Q: The starting design is an antibody Fv against a DUF1488 family protein from Burkholderiaceae. How does it sit?

Target: MSSHSLIWAAVPHNSDGVVFQIRIVHGLQRFHVSRRALEDAFDLEPRASDAKQLQHFYSHLTRILARAGEKRSICGSDTVPLQAADFTSTSRESFTSSRHAMA

Starting design: VH: QVQLVQSGAEVKKPGASVKVSCKAFGYNFLVHDIHWVRQAPGQGLEWVGWISALGIYTRYAQKFQGRVTMTRDTSISTAYMELSRLRSDDTAVYYCARGHYTDDQYQLDYWGQGTMVTVSS VL: DIQMTQSPSSVSASVGDRVTIACQASQSISDELNWYQQRPGKAPQLLIYKASTLQSGVPSRFSGSGSGTDFTLTINSLQPEDFATYYCQQSYSTSYTFGGGTKLEIK

Structure prediction before any mutation:
Amino acid sequence: MSSHSLIWAAVPHNSDGVVFQIRIVHGLQRFHVSRRALEDAFDLEPRASDAKQLQHFYSHLTRILARAGEKRSICGSDTVPLQAADFTSTSRESFTSSRHAMA
Amino acid sequence: QVQLVQSGAEVKKPGASVKVSCKAFGYNFLVHDIHWVRQAPGQGLEWVGWISALGIYTRYAQKFQGRVTMTRDTSISTAYMELSRLRSDDTAVYYCARGHYTDDQYQLDYWGQGTMVTVSS
Amino acid sequence: DIQMTQSPSSVSASVGDRVTIACQASQSISDELNWYQQRPGKAPQLLIYKASTLQSGVPSRFSGSGSGTDFTLTINSLQPEDFATYYCQQSYSTSYTFGGGTKLEIK
Repeated sequence: MSSHSLIWAAVPHNSDGVVFQIRIVHGLQRFHVSRRALEDAFDLEPRASDAKQLQHFYSHLTRILARAGEKRSICGSDTVPLQAADFTSTSRESFTSSRHAMA
Repeated sequence: QVQLVQSGAEVKKPGASVKVSCKAFGYNFLVHDIHWVRQAPGQGLEWVGWISALGIYTRYAQKFQGRVTMTRDTSISTAYMELSRLRSDDTAVYYCARGHYTDDQYQLDYWGQGTMVTVSS
Repeated sequence: DIQMTQSPSSVSASVGDRVTIACQASQSISDELNWYQQRPGKAPQLLIYKASTLQSGVPSRFSGSGSGTDFTLTINSLQPEDFATYYCQQSYSTSYTFGGGTKLEIK
């Protein structure tokens, strides 16, 4: 996914992260990256303003778009949620390695 | 009160450029996109393009690609649209409008008063 | 681009009448349709969003309906200030397209 696929981005009324729309191969898809995901995966400060949420979203746009493309293929909803776990490949690696070693 | 106030009317010759300004009041300029829509005399509305809230990204309608540049200056809550290589069929009223997301819908909820751009030889 | 077709292009009506304006999209846009009112010499104003939700301050005599490809704006008991041009607009994609407009004139 390139930044050219971004159609729009907005902070929802409840100030919970960023809602955005991208162009994909089969059309348009809407996503929601939560405030918690921005905090936990991208080090957004607690109680950040709406402007800071958007700034953080744009600063990490390439990574957010890459994971959006991957998760879109798994989920069939109109707005696909992106959570902190969607951005923690190190946690996946650690979890897989630890579970295998413990088993 | 949300308000968008645009610069005054412009008269231009073919081949020139025009830059229209749109100053925002009564809301947080940093969290809303700005769209530009034009209306030729006696005609309907035509979308020109969009600039993101922080000004990092733009999207332009295909017919304007390569001739339009949208910018914003967040220090003075002002958005700009510059249209180059003007033609007589660019004669129109140019509106700015605020992008807004609510109730799972994205819409243009507040509009500027319009700026008449006349292109004539 | 998604084409938006409005009908009729104009309508004459009297104060107190009920008027219905149609808008059709060239493909399904779910409920992502907005209606704008433009009085002569003025900028457009958002009237209805999400096909049927009234913008704040819009009188209850306005209503919208539809989903998919077919949408309707209804004005009950026309008032003098309602004589204007009405535009539909799809917000399904950011290459937004407007209908051609419906001019509502006094009879």

A: The structures and binding effects here are all computed, not measured. Numbering is sequential along each chain; H: and L: mark the binder's heavy and light chains, and unprefixed residues are the target's.

CDR-H1 and CDR-H2 lie against a helical face running from Asp50 to Leu61. H:Trp50, H:Tyr101 and H:Tyr106 gather around Trp8 on a strand, H:Arg59 hydrogen-bonds to the Leu6 backbone, and L:Glu32 forms a salt bridge with Arg30.

Q: The first step is H:A53W with L:E32W. The alanine grazes Leu54, and the glutamate pairs with Arg30. Does this strengthen or weaken the complex?

A: It is predicted to weaken it, so the starting design remains the parent, the best so far. The variant has no reliable pose, but two tryptophans may be hard to accommodate.

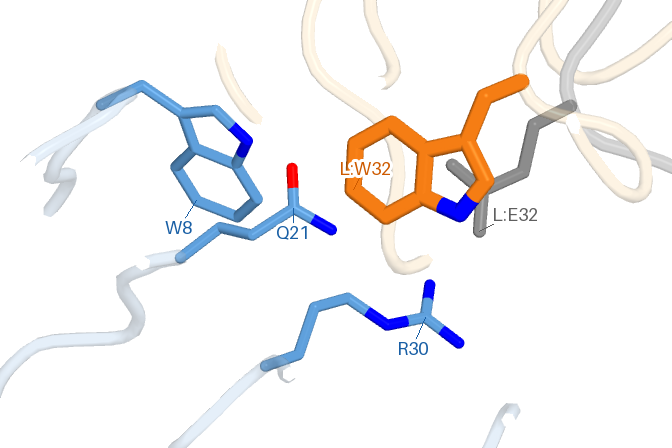
L:E32W is shown with Trp8, Gln21 and Arg30, the old side chain gray, the new one orange and target residues blue. Dashes in these pictures mark polar contacts in a single prediction; the text goes by what most predictions agree on, which may be fewer bonds.

Q: H:W50L, H:Y57W and H:R59L alter, respectively, the packing against Ile7 and Trp8, a ring touching Ser3, Leu6, Tyr58 and Leu61, and the bond to Leu6. Upgrade or downgrade?

A: A predicted downgrade. The new contacts are uncertain, though a leucine side chain cannot replace arginine's hydrogen bond.

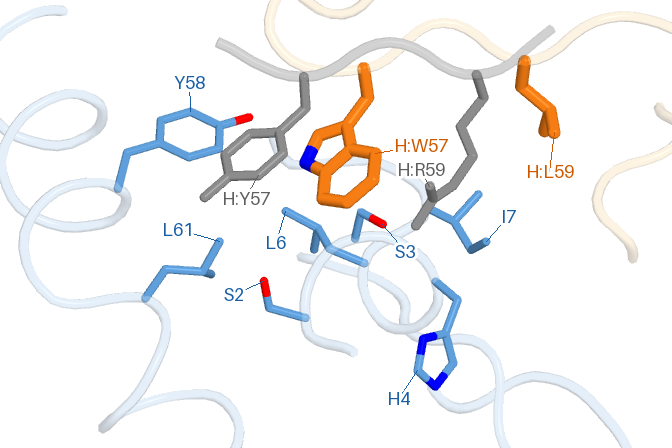
H:Y57W and H:R59L are shown with Ser3, Leu6, Tyr58 and Leu61.

Q: H:Trp50 and H:Tyr106 both touch Trp8, while L:Ser93 brushes Leu28. Do H:W50S, H:Y106K and L:S93D impair binding?

A: Yes, modelled binding is impaired. No clear pose emerges; removing two aromatic neighbours of Trp8 is a plausible cause.

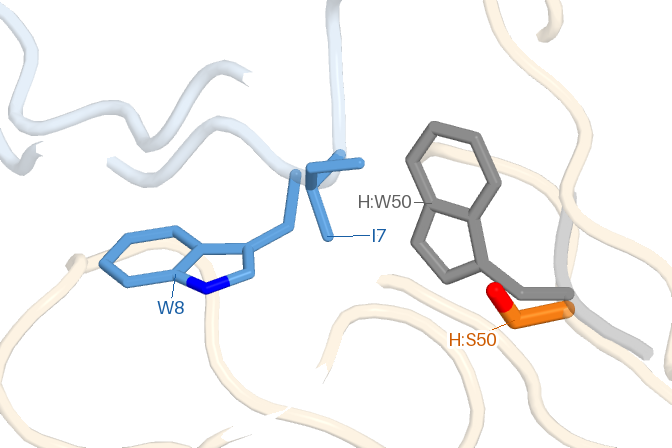
H:W50S is overlaid on the parent's pose beside Ile7 and Trp8.

Q: H:L30G, H:Y57G and L:S93V replace the leucine on Ala51, the tyrosine by Leu6 and Tyr58, and the serine near Leu28. Does this variant bind more tightly than the parent?

A: No, predicted binding is weaker. Its placement is unresolved, but the glycines remove packing surface and may loosen the loops.

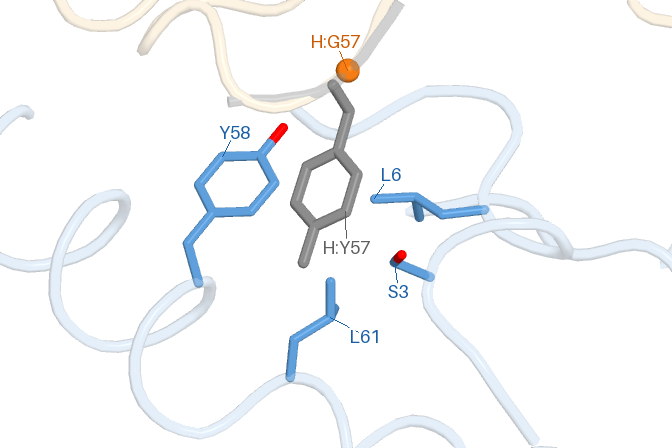
H:Y57G is shown with Ser3, Leu6, Tyr58 and Leu61.

Q: H:Ser52 skims Tyr58, H:Arg59 bonds to Leu6, and L:Thr94 rests on Ile7. Do H:S52E, H:R59Y and L:T94L strengthen or weaken the complex?

A: They weaken it in the prediction, leaving no dependable structure. Losing the arginine while adding an acid may suit the target's backbone carbonyls poorly.

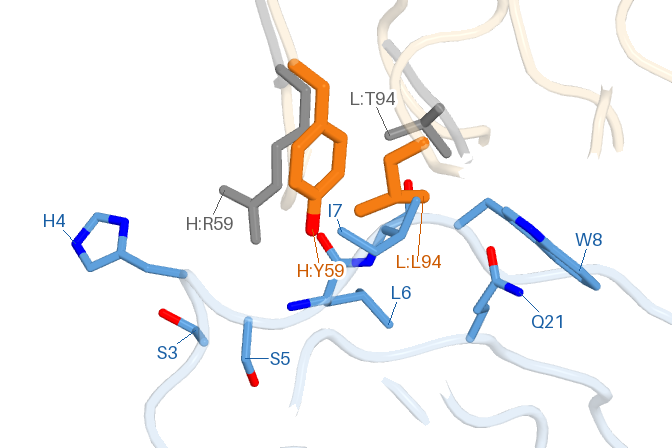
H:R59Y and L:T94L are overlaid on the parent's pose near Leu6, Ile7 and Trp8.

Q: Next come H:V31L, H:S52R and H:Y101N. The valine meets Asp50, Ala51 and Leu54, the serine is near Tyr58, and the tyrosine covers Trp8, Pro12 and Val19. Upgrade or downgrade?

A: A computed downgrade. The geometry is uncertain, but small, polar asparagine seems a poor substitute for a ring on that nonpolar patch.

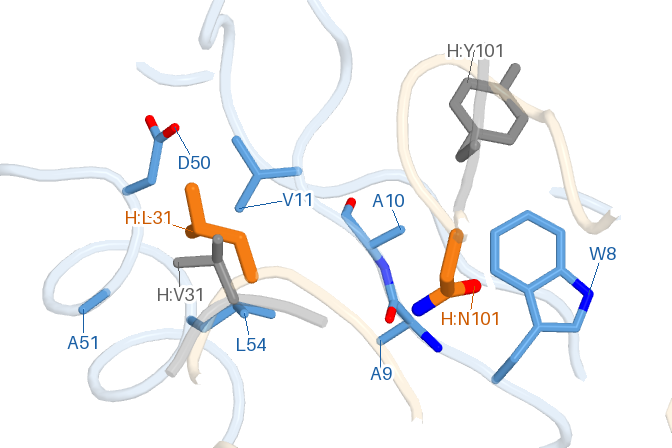
H:Y101N and H:V31L are overlaid on the parent's pose with Trp8, Asp50, Ala51 and Leu54.

Q: H:L54I changes a contact with Gln55 and Tyr58, while H:R59S and H:Y101V replace partners of Leu6 and Trp8. Is binding impaired?

A: Yes, it is predicted to suffer. There is no trustworthy pose, though serine and valine may be too short to reach those partners.

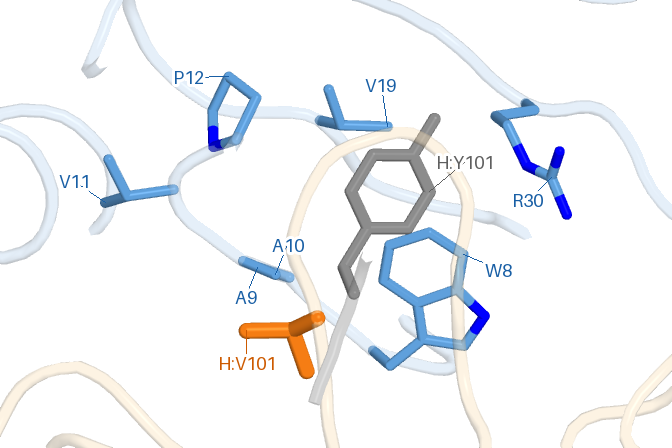
H:Y101V is overlaid on the parent's pose by Trp8, Pro12 and Val19.

Q: What about H:L54F, H:I56V and L:E32Y? The leucine touches Gln55 and Tyr58, the isoleucine Tyr58, and the glutamate Arg30. Is binding tighter than the parent's?

A: Yes, it is predicted to be far tighter, and this becomes the parent. H:Phe54 lies against Ala51, Leu54 and Gln55, H:Val56 keeps the Tyr58 contact, and L:Tyr32 only grazes Arg30, so the original salt bridge is dispensable here. The phenyl ring may cover the helix better, but no change can be credited alone.

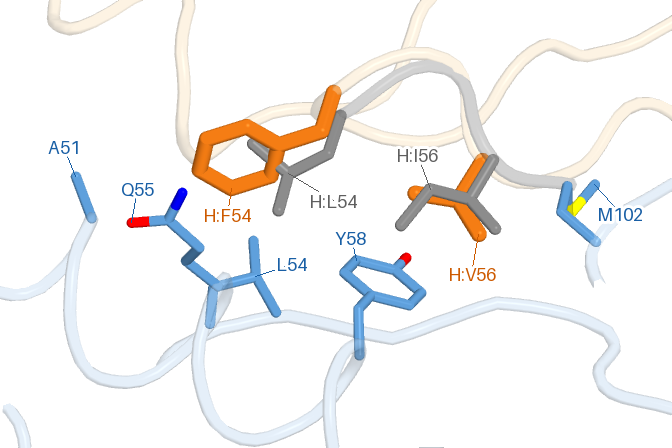
H:L54F and H:I56V are shown with Ala51, Leu54, Gln55 and Tyr58.

Q: In this parent, H:Tyr101 touches Trp8, Ala10, Pro12 and Val19, H:Asp104 has a backbone hydrogen bond with Arg30, and H:Tyr106 meets Trp8. Do H:Y101R, H:D104E and H:Y106F strengthen or weaken the complex?

A: They greatly weaken the modelled complex, and its arrangement is unclear. Arginine on a nonpolar patch is the likeliest suspect, the other changes being conservative.

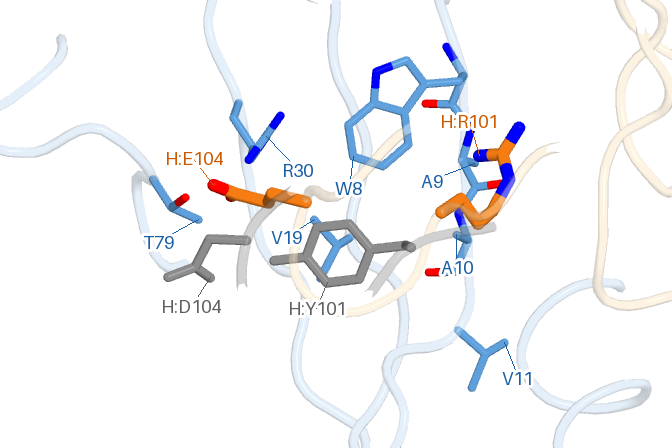
H:Y101R and H:D104E are overlaid on the parent's pose with Trp8, Val19 and Arg30.

Q: H:A53P, H:F54D and H:D104N replace the alanine now resting on Leu54, the ring on the helix, and Arg30's partner. Upgrade or downgrade?

A: A large predicted downgrade, without a settled pose. Aspartate puts charge where the ring packs, and proline may distort CDR-H2.

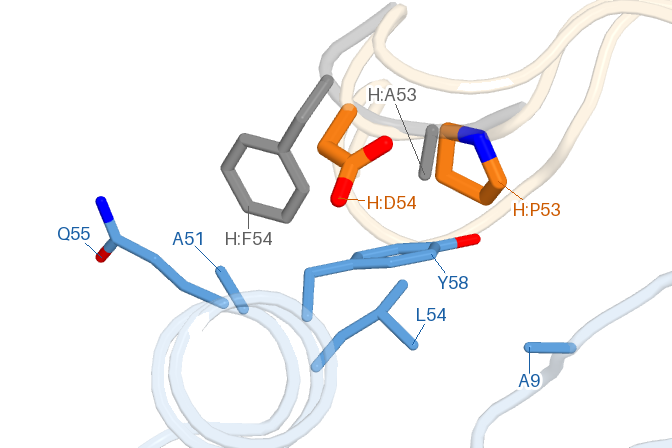
H:F54D and H:A53P are overlaid on the parent's pose by Ala51, Leu54 and Gln55.

Q: H:Asp33 lightly touches Trp8, Ala9 and Tyr58, H:Tyr57 sits against Leu6, Tyr58 and Leu61, and H:Gln105 brushes Arg30. Do H:D33P, H:Y57I and H:Q105G impair binding?

A: Yes, severely, by prediction. No firm contacts are available to explain it, but proline and glycine could both disturb loop shape.

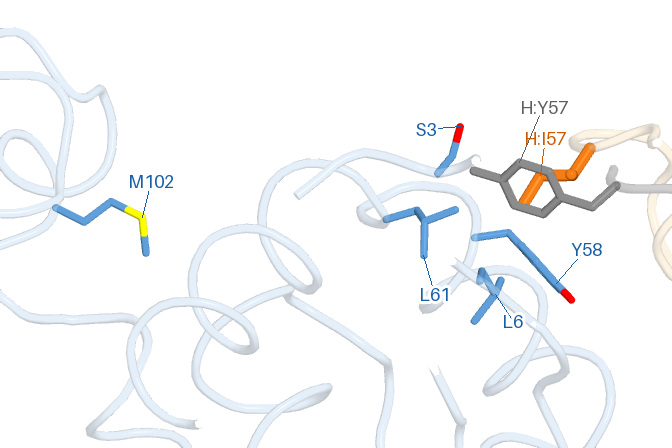
H:Y57I is shown with Leu6, Tyr58 and Leu61.

Q: H:D33V changes that same aspartate, alongside H:W50L at a contact with Ile7 and H:V56K at one with Tyr58. Does this bind more tightly?

A: No, computed binding is much weaker. The pose is undetermined; lysine may fit poorly against Tyr58, and leucine may leave a gap by Ile7.

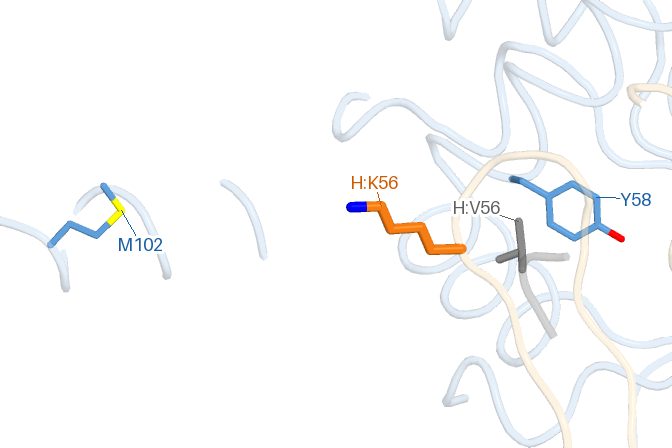
H:V56K is shown with Tyr58 and Met102.

Q: H:V31L and H:Y57V replace the valine on Asp50, Ala51 and Leu54 and the tyrosine on Leu6, Tyr58 and Leu61. Do they strengthen or weaken the complex?

A: They are predicted to strengthen it, and both carry forward into a new parent. H:Leu31 touches Asp50 and Ala51, while H:Val57 only skims Ser3 and the tyrosine's former partners. Elsewhere, H:Asp104 gains a salt bridge with Arg30, L:Tyr96 gains a hydrogen bond to the Ile7 backbone, and H:Tyr101 loses Pro12.

Local packing does not explain the gain, so the binder may be settling differently. H:V31L also belongs to an earlier losing combination, which shows why a group's result cannot be assigned to each member.

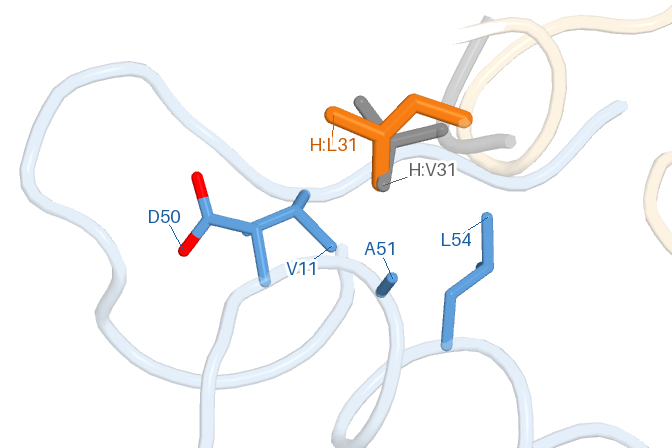
H:V31L is shown with Asp50, Ala51 and Leu54.

Q: Now H:Val56 rests on Tyr58, H:Val57 makes only glancing contacts, and L:Tyr32 packs against Gln21 and hydrogen-bonds to it. Is H:V56W with H:V57H and L:Y32H an upgrade or a downgrade?

A: A steep downgrade in predicted binding. With no reliable structure, crowding at Tyr58 and a poorer reach to Gln21 are only possibilities.

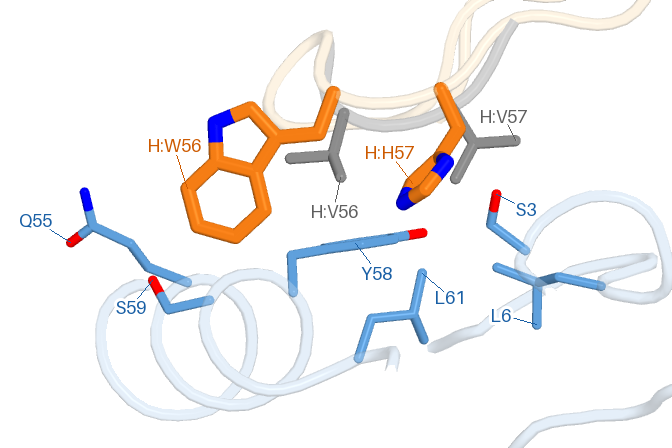
H:V57H and H:V56W are overlaid on the parent's pose near Leu6, Tyr58 and Leu61.

Q: H:F54T removes the ring on Leu54 and Gln55, while H:V56W and L:Y32N alter the partners of Tyr58 and Gln21. Do they impair binding?

A: Yes, expected binding falls sharply. The new contacts are unknown, but two packing rings are gone, and tryptophan may again be too bulky.

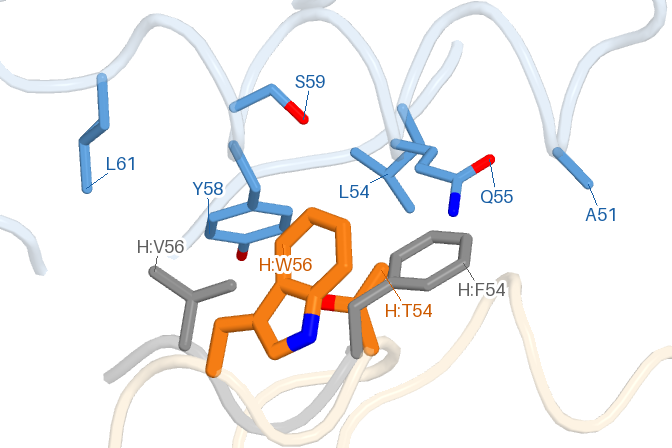
H:V56W and H:F54T are overlaid on the parent's pose with Leu54, Gln55 and Tyr58.

Q: H:G99Q and H:Q105S change residues with no consistent target contact. Does this variant bind more tightly than the parent?

A: No, it is predicted to bind far more weakly, with no clear placement. Contacts do not explain this; perhaps CDR-H3 needs the glycine to hold its shape.

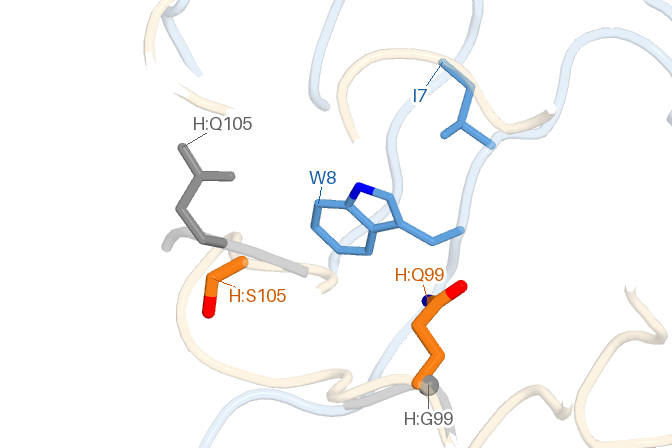
H:G99Q and H:Q105S are overlaid on the parent's pose with Ile7 and Trp8.

Q: H:Ala53 sits on Leu54, and H:Arg59 now packs against His4 and bonds to the backbone of Ser3, His4 and Leu6. Do H:A53Y and H:R59M strengthen or weaken the complex?

A: They weaken it greatly in the prediction. The pose is uncertain, but methionine cannot donate those hydrogen bonds, and tyrosine may crowd Leu54.

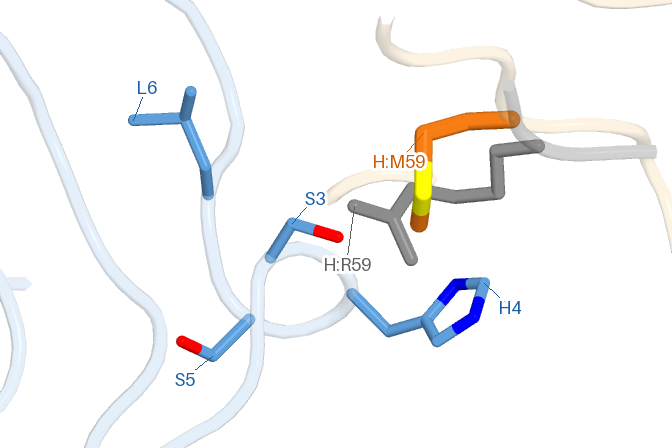
H:R59M is shown with Ser3, His4, Ser5 and Leu6.

Q: H:Asp33 grazes Trp8 and Tyr58, L:Tyr32 holds Gln21, and L:Ser91 just reaches Ile7. Is H:D33F with L:Y32H and L:S91Y an upgrade or a downgrade?

A: A large computed downgrade. No convincing pose results; the added rings may not fit, and histidine may lose the hold on Gln21.

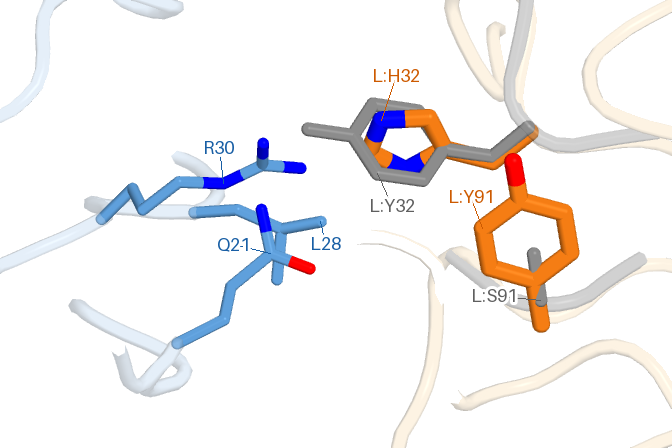
L:Y32H and L:S91Y are overlaid on the parent's pose with Gln21, Leu28 and Arg30.

Q: Which design comes out best overall?

A: The one carrying H:V31L, H:L54F, H:I56V, H:Y57V and L:E32Y. Its predicted binding is far better than the starting design's, with moderate confidence in the modelled interface.

Its sequence is: VH: QVQLVQSGAEVKKPGASVKVSCKAFGYNFLLHDIHWVRQAPGQGLEWVGWISAFGVVTRYAQKFQGRVTMTRDTSISTAYMELSRLRSDDTAVYYCARGHYTDDQYQLDYWGQGTMVTVSS VL: DIQMTQSPSSVSASVGDRVTIACQASQSISDYLNWYQQRPGKAPQLLIYKASTLQSGVPSRFSGSGSGTDFTLTINSLQPEDFATYYCQQSYSTSYTFGGGTKLEIK

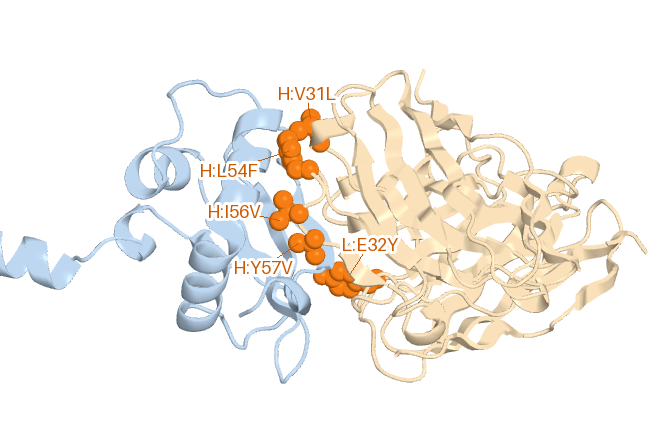
The whole complex is shown with the target pale blue, the binder pale orange and the side chains that differ from the start as orange spheres.

Q: What does this target want from a binder?

A: The predictions favor nonpolar cover for the helix: leucines at H:30 and H:31 by Ala51, a small H:Ala53 on Leu54, H:Phe54 over Leu54 and Gln55, and a compact H:Val56 on Tyr58. H:57 need not be aromatic. On the strands they favor tyrosines, with H:Tyr101 and H:Tyr106 on Trp8, L:Tyr32 on Gln21, L:Tyr92 on Leu28 and L:Tyr96 bonding to the Ile7 backbone. The charged anchors are H:Arg59, donating hydrogen bonds to the target's N-terminal backbone, and H:Asp104, pairing with Arg30.

They disfavor replacing H:Trp50, H:Arg59 or H:Tyr101, putting large rings at H:53 or H:56, adding charge at H:54 or H:56, and adding prolines or adding or removing glycines in the loops. Every step combines changes, so each preference at a single position remains an inference.